User: The target is a thioredoxin family protein from Serratia plymuthica, possibly a single domain of it, and the binder is an 85-residue minibinder.

Target sequence: MSMDYIRNKEDFDNVVFDSEAPVLVFFTGPWCGPCRRIAPVIEQIAEDYAGKLNVVAVNVNEAPDISVPYNVTSLPTFKIYKKGKVVLEFVGIQSKIDSGASEIKSNICKKLDSALDL

Starting binder: SPGATPEERARYARLHRRLKRQLKELIRRVEASPKYTPEERRKVLANLRKDLRELRGSGPTPEAVDKFTNAVEYAKVIVAWYLSQ

The predicted pose of the binder on its target:
Amino acid sequence: MSMDYIRNKEDFDNVVFDSEAPVLVFFTGPWCGPCRRIAPVIEQIAEDYAGKLNVVAVNVNEAPDISVPYNVTSLPTFKIYKKGKVVLEFVGIQSKIDSGASEIKSNICKKLDSALDL
Amino acid sequence: SPGATPEERARYARLHRRLKRQLKELIRRVEASPKYTPEERRKVLANLRKDLRELRGSGPTPEAVDKFTNAVEYAKVIVAWYLSQ
């Protein structure tokens, strides 16, 4: 399953505020090496958490109307929304520079499970 | 990095210097632009100045160049967004 990209503010608000499930927003950009490294991990999380968490991406180069007003200042940034409010936010890969995909995924899933009471 | 050839080290040094110039230019553009509220200007400058300080404190390594290329390219997007408002 590929991640859905949100391209404008109206769609972002609909996805984030109208969703019954929590929403993870992955803020990414075309020049972001760490973003490319983590993207396959985020796609796996989207598959594993199907029915429990909606996962979407925002390309900050294409949709600065979303990222700038919401104070996204570095990439990657992850914001998890529940009922329209941010319940978890973190920046970066959240692992050591030489960590593999499974360690990166484990670190992120621990944060998600805690924030979503899973 | 210790494994890099002299040519690779020279390349990263050039890229590192270019990133510093780009951050300084973005700072000047934000300082000069009338498109910011005082709070917006303060926040954007604080981030740019932090990036410049950290870049100056780093060596010209592949890791630093990658990190600050990301930071500079996104900063360009942020600055352009404010100019378009």

Where do they meet?

Expert: The site spans the target's loops around W31, C32, V60 and V72 to L75, plus a helical stretch including P64, D65, S67 and V68. The binder approaches it mainly with helix 3, from E63 to Y82, while N47 on helix 2 rests against target T73. All the complexes here are computer models, so structures and binding outcomes alike are predictions, not measurements.

User: The starting binder is our working design. Does a candidate with the mutation Y74->R bind more tightly?

Expert: No, predicted binding is far weaker. Binder Y74, on helix 3, lies against target W31, V60, V72, T73 and L75, and hydrogen bonds to S67 and the V72 backbone. With arginine, no reliable bound arrangement emerges. A flexible, charged chain probably suits this largely nonpolar patch poorly.

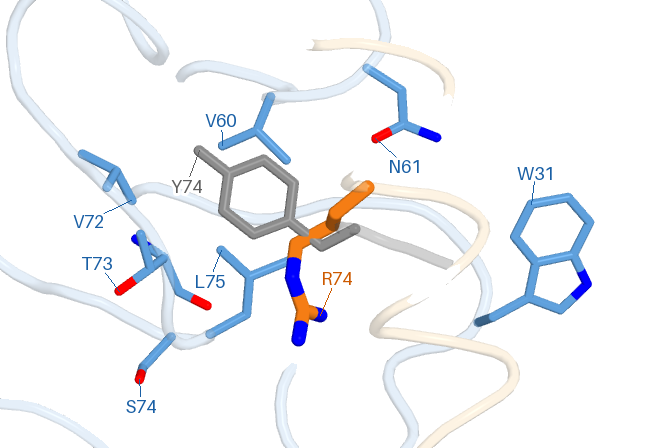
Y74->R near target W31, V60, V72 and L75, with the old side chain gray, the new one orange and target residues blue. Each close-up shows one of several predicted models, with close polar atoms joined by dashes; the text goes by what most predictions agree on, which may be fewer bonds.

User: How does binding shift, if at all, with D66->E?

Expert: It shifts upward in the prediction. The aspartate on helix 3 only grazes target G33 and P34, whereas glutamate forms a salt bridge with target R37. The extra methylene likely brings the negative charge within reach. E66 joins the working design.

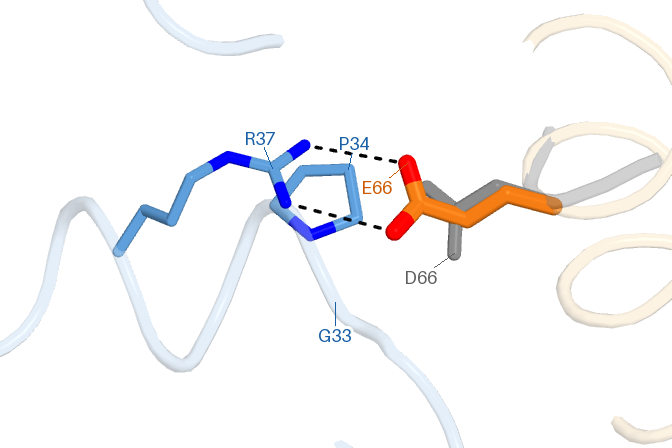
D66->E beside target G33, P34 and R37.

User: Does E66->L bind more tightly or more loosely than the working design?

Expert: More loosely, according to the model. Leucine cannot pair with target R37 and finds no lasting contact of its own, which suggests that this position contributes through charge. E66 stays.

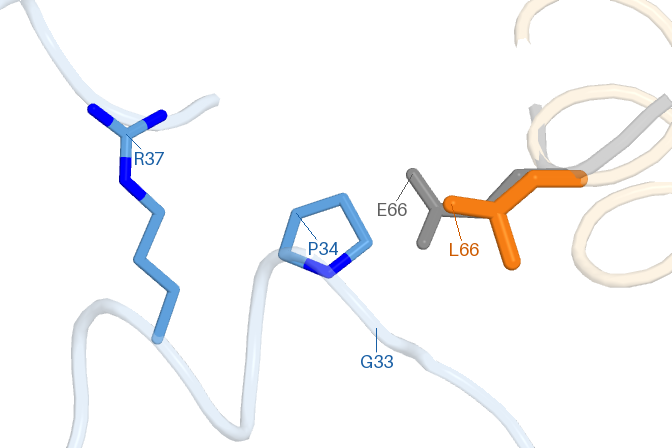
E66->L beside target G33, P34 and R37.

User: What is the binding consequence of Y74->F?

Expert: Decline, predicted to be large. Phenylalanine keeps the ring packing, but both hydrogen bonds, to target S67 and the V72 backbone, disappear. Binder N70 also loses its packing on target C32 and its hydrogen bond to the L75 backbone, and binder N47 leaves target T73. The tyrosine hydroxyl may help seat the whole helix, so Y74 stays.

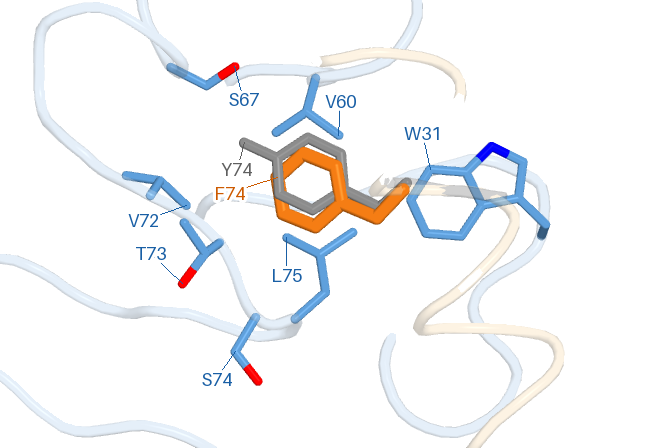
Y74->F among target W31, V60, S67, V72 and L75.

User: Will the target be bound less tightly after N47->T and E66->K together?

Expert: Yes, much less tightly in the prediction. Threonine packs against target T73 as asparagine does, but lysine loses the salt bridge and may be repelled by target R37. Binder N70's backbone hydrogen bond and binder V77's contact with target W31 also go. The pairing leaves each mutation's share unclear, and neither is kept.

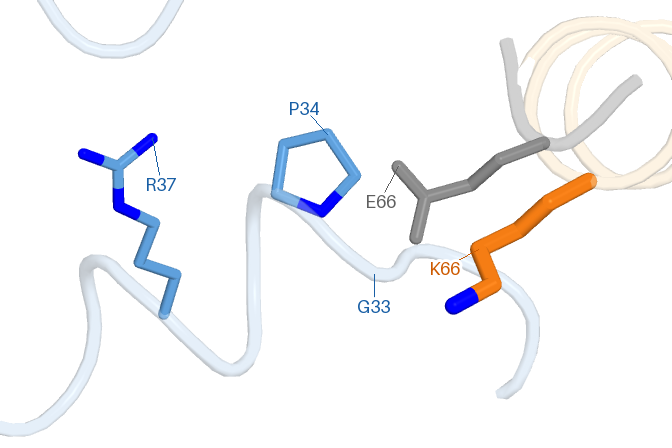
E66->K beside target G33, P34 and R37.

User: Does a candidate with N47->Q and W81->I bind more tightly than the working design?

Expert: No, binding is expected to be far weaker, and the model finds no dependable placement for it. In the working design, N47 touches target T73, while W81, late in helix 3, covers target P64, D65, V68 and P69. Isoleucine may be too small to replace that broad ring, though the glutamine could also contribute. Both are dropped.

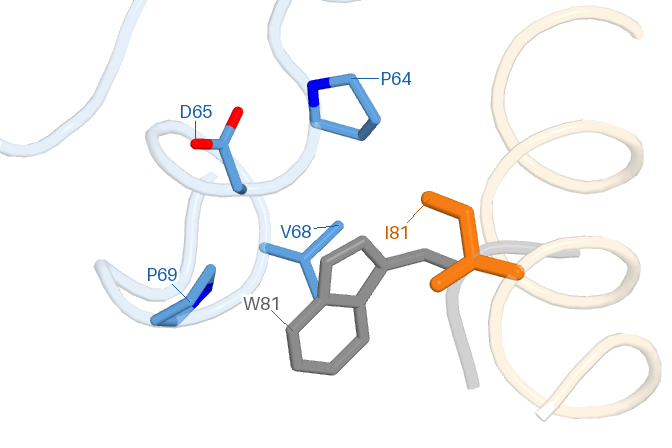
W81->I, with the variant laid onto the earlier design's pose, near target P64, D65, V68 and P69.

User: Which way does binding move with E73->D?

Expert: Sharply downward, as modelled. Binder E73, on helix 3, packs against target W31, and the shorter aspartate holds no stable contact. Binder N70 moves from target C32 and L75 onto W31, and the salt bridge from binder E66 breaks. Since the charge is unchanged, reach seems to matter. E73 stays.

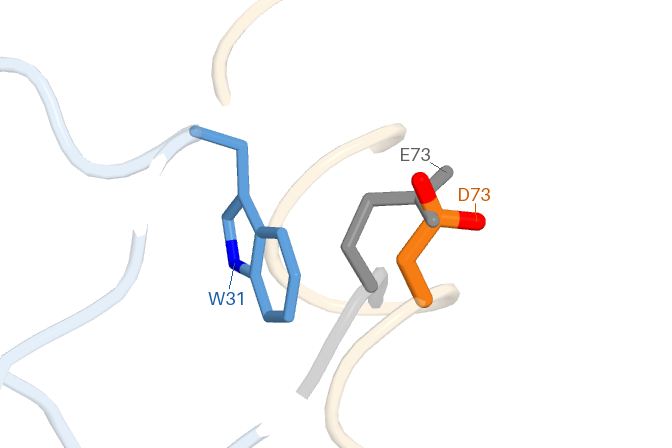
E73->D beside target W31.

User: Is binding tighter or looser with K43->L plus E73->Q?

Expert: Much looser, by prediction. On helix 2, K43 only brushes target N71, and leucine makes no persistent contact. Glutamine still lies against target W31, yet binder V77 loses both W31 and P64. Removing the two charges may shift the helix, but neither mutation can be singled out, and neither is carried forward.

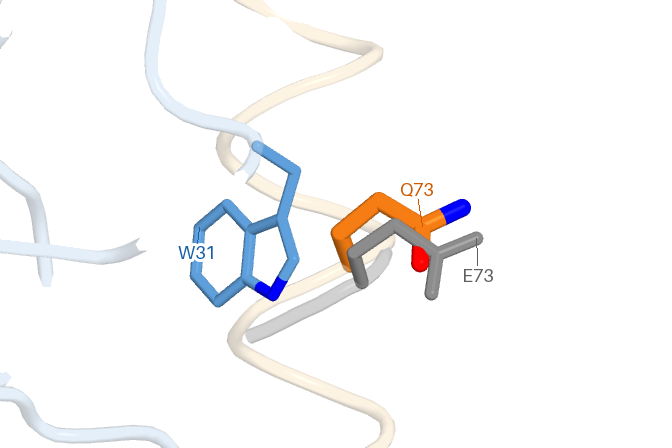
E73->Q beside target W31.

User: What is the effect of K43->Q on binding?

Expert: None, or close to it, in the prediction. Glutamine gives up the lysine's marginal contact with target N71, which apparently contributes little in this design. With nothing gained, K43 stays.

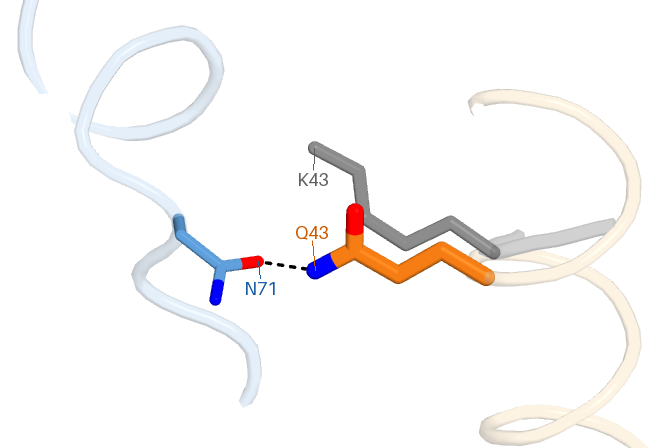
K43->Q beside target N71.

User: Will the target be held less tightly after L83->E?

Expert: No, it is predicted to be held more tightly. Neither residue makes a consistent target contact from this spot near the end of helix 3, and binder N47 even loses its packing on target T73. The contacts don't explain the gain, though glutamate may suit a water-facing position better. E83 enters the working design.

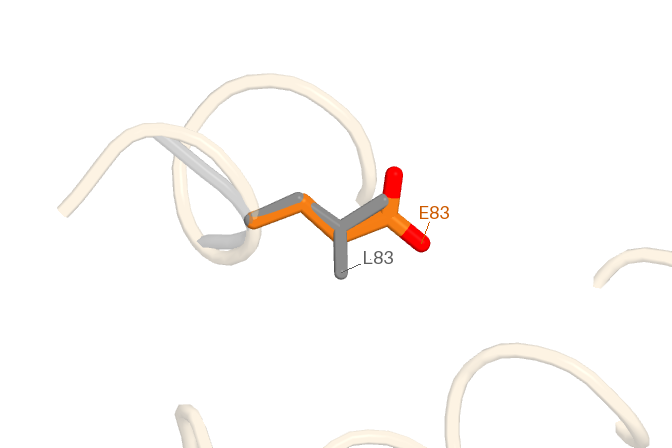
L83->E, with no target residue close enough to be drawn.

User: Does the candidate with V44->H and G57->A bind more tightly than the working design?

Expert: Yes, the model has it binding more tightly. Both positions are on helix 2, and neither original residue engages the target steadily. Histidine just reaches target T73, while alanine makes no lasting contact. Alanine generally favors helices more than glycine does and might steady the fold, but the credit cannot be divided. Both are carried forward.

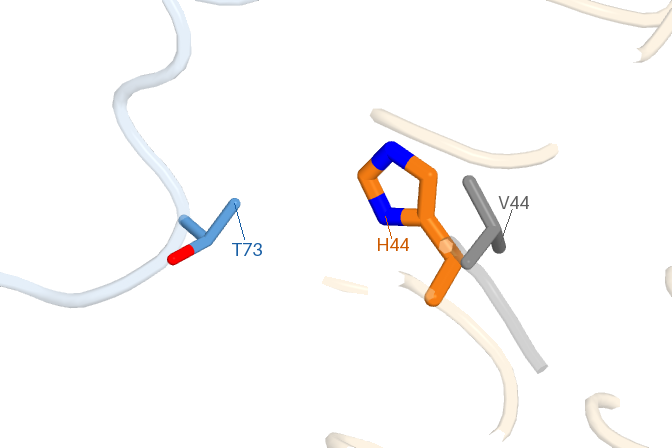
V44->H beside target T73.

User: How does binding shift with R18->E and N70->D?

Expert: It shifts far downward in the model. Position 18, on helix 1, has no steady target contact either way. On helix 3, aspartate settles against target W31, losing N70's packing on C32 and its hydrogen bond to the L75 backbone. Binder E66 also loses target R37, and binder V77 loses W31. Aspartate lacks the amide's hydrogen bond donor, a plausible cause, although R18->E may contribute. Neither is kept.

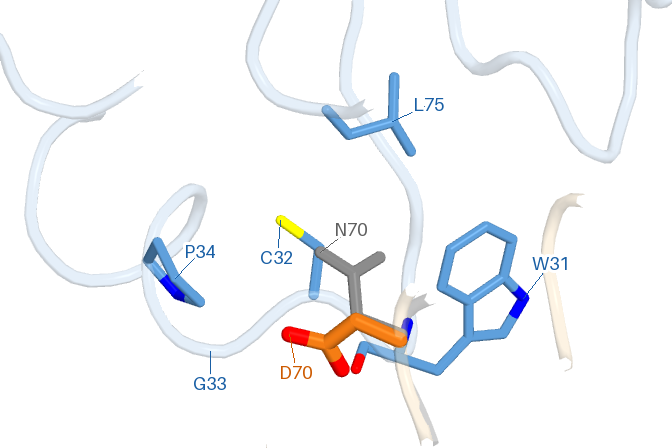
N70->D near target W31, C32, G33, P34 and L75.

User: Does Y74->A bind more tightly or more loosely?

Expert: Far more loosely, the prediction says. Alanine touches only target W31, giving up the tyrosine's other packing and both hydrogen bonds. Binder I78 picks up target T73, but binder N70 loses C32 and L75, and binder V77 loses W31. A methyl group probably leaves too much space unfilled. Y74 stays.

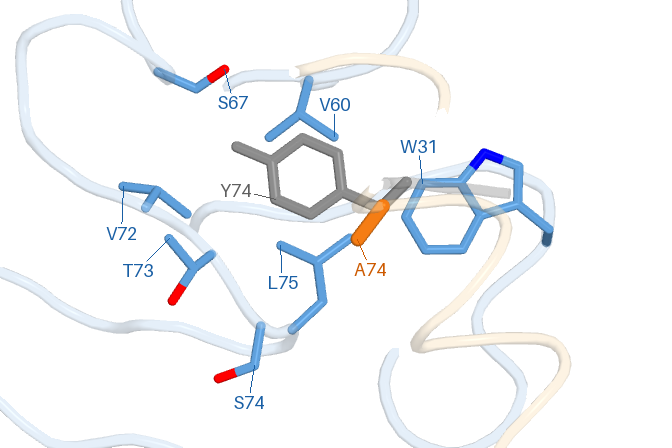
Y74->A among target W31, V60, S67, V72 and L75.

User: Sum up the binding consequence of E73->R with V77->L.

Expert: Decline, and a steep one as computed. Arginine still packs against target W31. On helix 3, valine fits against target W31, N61 and P64, whereas leucine contacts V60 instead. Binder E66 and N70 lose their partners too. Either the reversed charge or the added bulk could be displacing the helix, and both mutations are set aside.

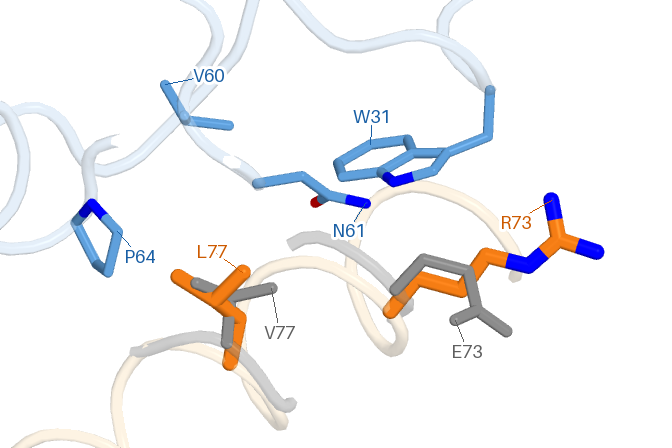
V77->L and E73->R near target W31, V60, N61 and P64.

User: Will the target be bound less tightly after E73->G and Y74->F?

Expert: Yes, far less tightly, according to the model. Glycine scarcely meets target W31, and phenylalanine again packs without the two hydrogen bonds. Binder E66 gains target P34 and binder I78 gains T73, while binder W81 loses its packing on D65. Y74->F alone is already very costly in the predictions, so glycine's share is unclear. Neither is adopted.

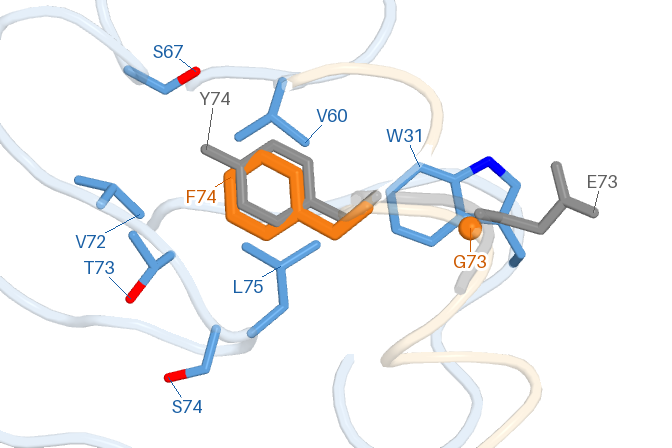
Y74->F and E73->G near target W31, V60, S67, V72 and L75.

User: Does I78->V bind more tightly than the working design?

Expert: No, predicted binding is weaker. Both side chains reach from helix 3 to target V68, but with valine, binder Y74 loses target L75 and binder V77 loses W31. Isoleucine's extra carbon may help hold its neighbors in place, so I78 stays.

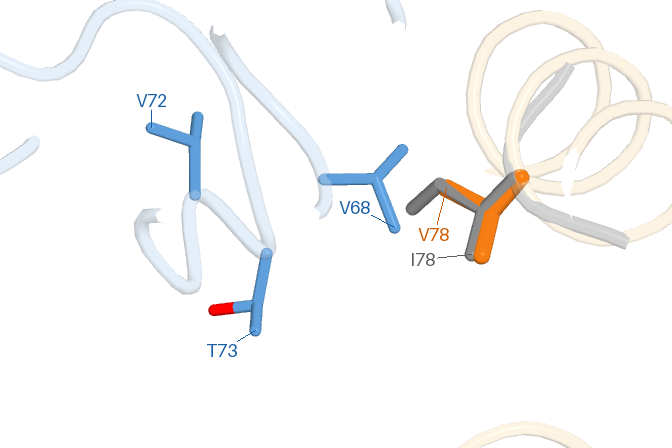
I78->V near target V68, V72 and T73.

User: How does binding shift with I78->T?

Expert: Downward, by a large predicted margin. Threonine also touches target V68, but binder Y74 loses its packing on target L75 and its hydrogen bond to S67. Threonine is about valine's size yet fares worse, suggesting that polarity beside V68 adds to the cost of shrinking. I78 is retained.

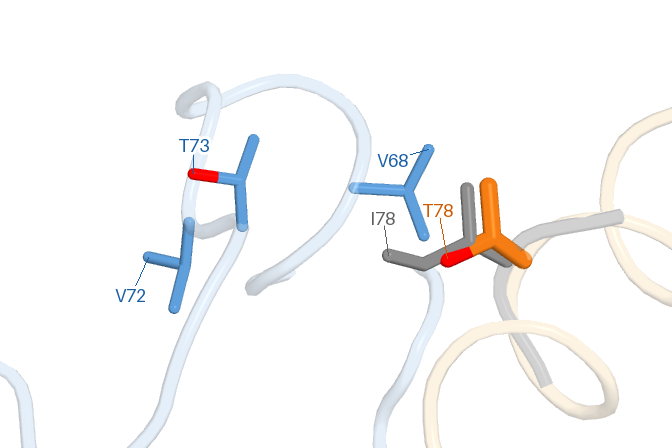
I78->T near target V68, V72 and T73.

User: Does N47->T on its own bind more tightly or more loosely?

Expert: More loosely, as modelled. The asparagine now only skims target T73, whereas threonine packs against it and forms a hydrogen bond. Binder N70 gains target W31 and binder I78 gains T73, but binder K43 loses a hydrogen bond to target N71 that the working design now has. The new contacts may draw the binder into a less favorable position, though they don't clearly explain the result. N47 stays.

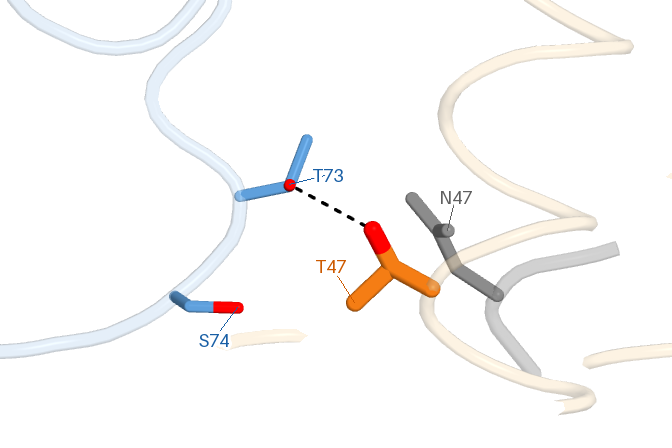
N47->T beside target T73 and S74.

User: What does E73->R alone do to binding?

Expert: Decline, expected to be large. Arginine keeps contact with target W31, yet binder E66 loses its salt bridge to R37, and binder N70 loses C32 and the L75 backbone. These losses match those seen alongside V77->L, so they don't require the leucine. Touching W31 appears insufficient, and glutamate's length and charge may both matter. E73 stays.

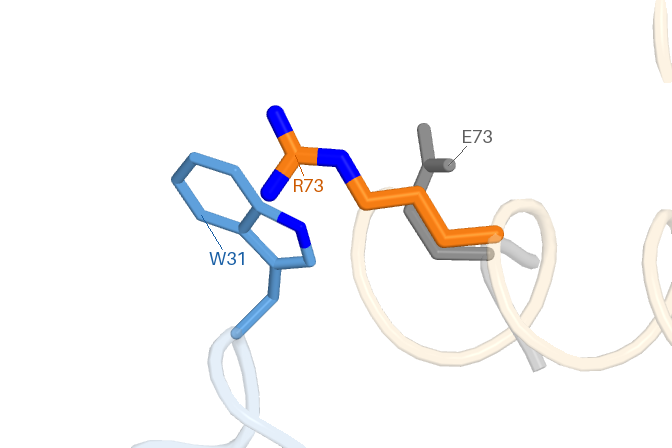
E73->R beside target W31.

User: Which design is best overall?

Expert: The working design with D66->E, L83->E, V44->H and G57->A, which is predicted to bind far better than the starting binder and has a confidently modelled interface.

Final binder: SPGATPEERARYARLHRRLKRQLKELIRRVEASPKYTPEERRKHLANLRKDLRELRASGPTPEAVEKFTNAVEYAKVIVAWYESQ

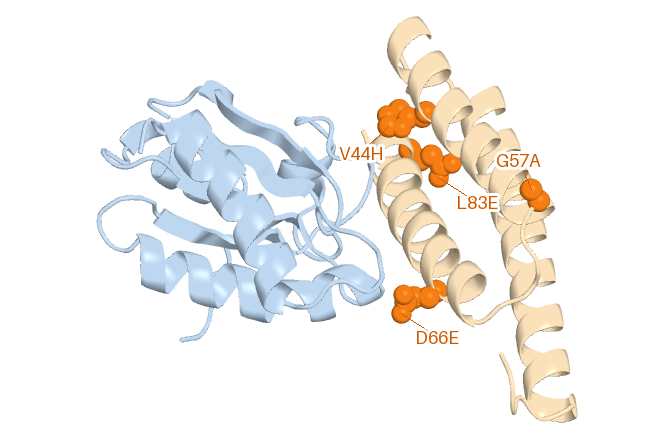
The whole final complex, with the target pale blue, the binder pale orange and the side chains that differ from the start as orange spheres.

User: What does this target want from a binder?

Expert: The predictions favor an interface carried by helix 3 and centered on tyrosine at 74, whose ring packs among target W31, V60, V72, T73 and L75 while its hydroxyl supplies hydrogen bonds. They also favor glutamate at 66 to reach target R37, glutamate at 73 against target W31, and nonpolar isoleucine at 78 on target V68.

Support for asparagine at 70 by the target's L75 backbone, compact valine at 77 and broad tryptophan at 81 over target P64, D65, V68 and P69 is less direct, since they change only in paired mutations. Binder Y82 also rests on target V68 but is untested. At the edges, binder K43 hydrogen bonds to target N71, and the models prefer E83 and the H44 and A57 pair for reasons the contacts leave open.

The predictions argue against removing the ring or hydroxyl at 74, losing the negative charge at 66, shortening 73 or reversing its charge, and making 78 smaller or polar. They also caution against counting a new contact as progress, as with threonine at 47, when established contacts are lost with it.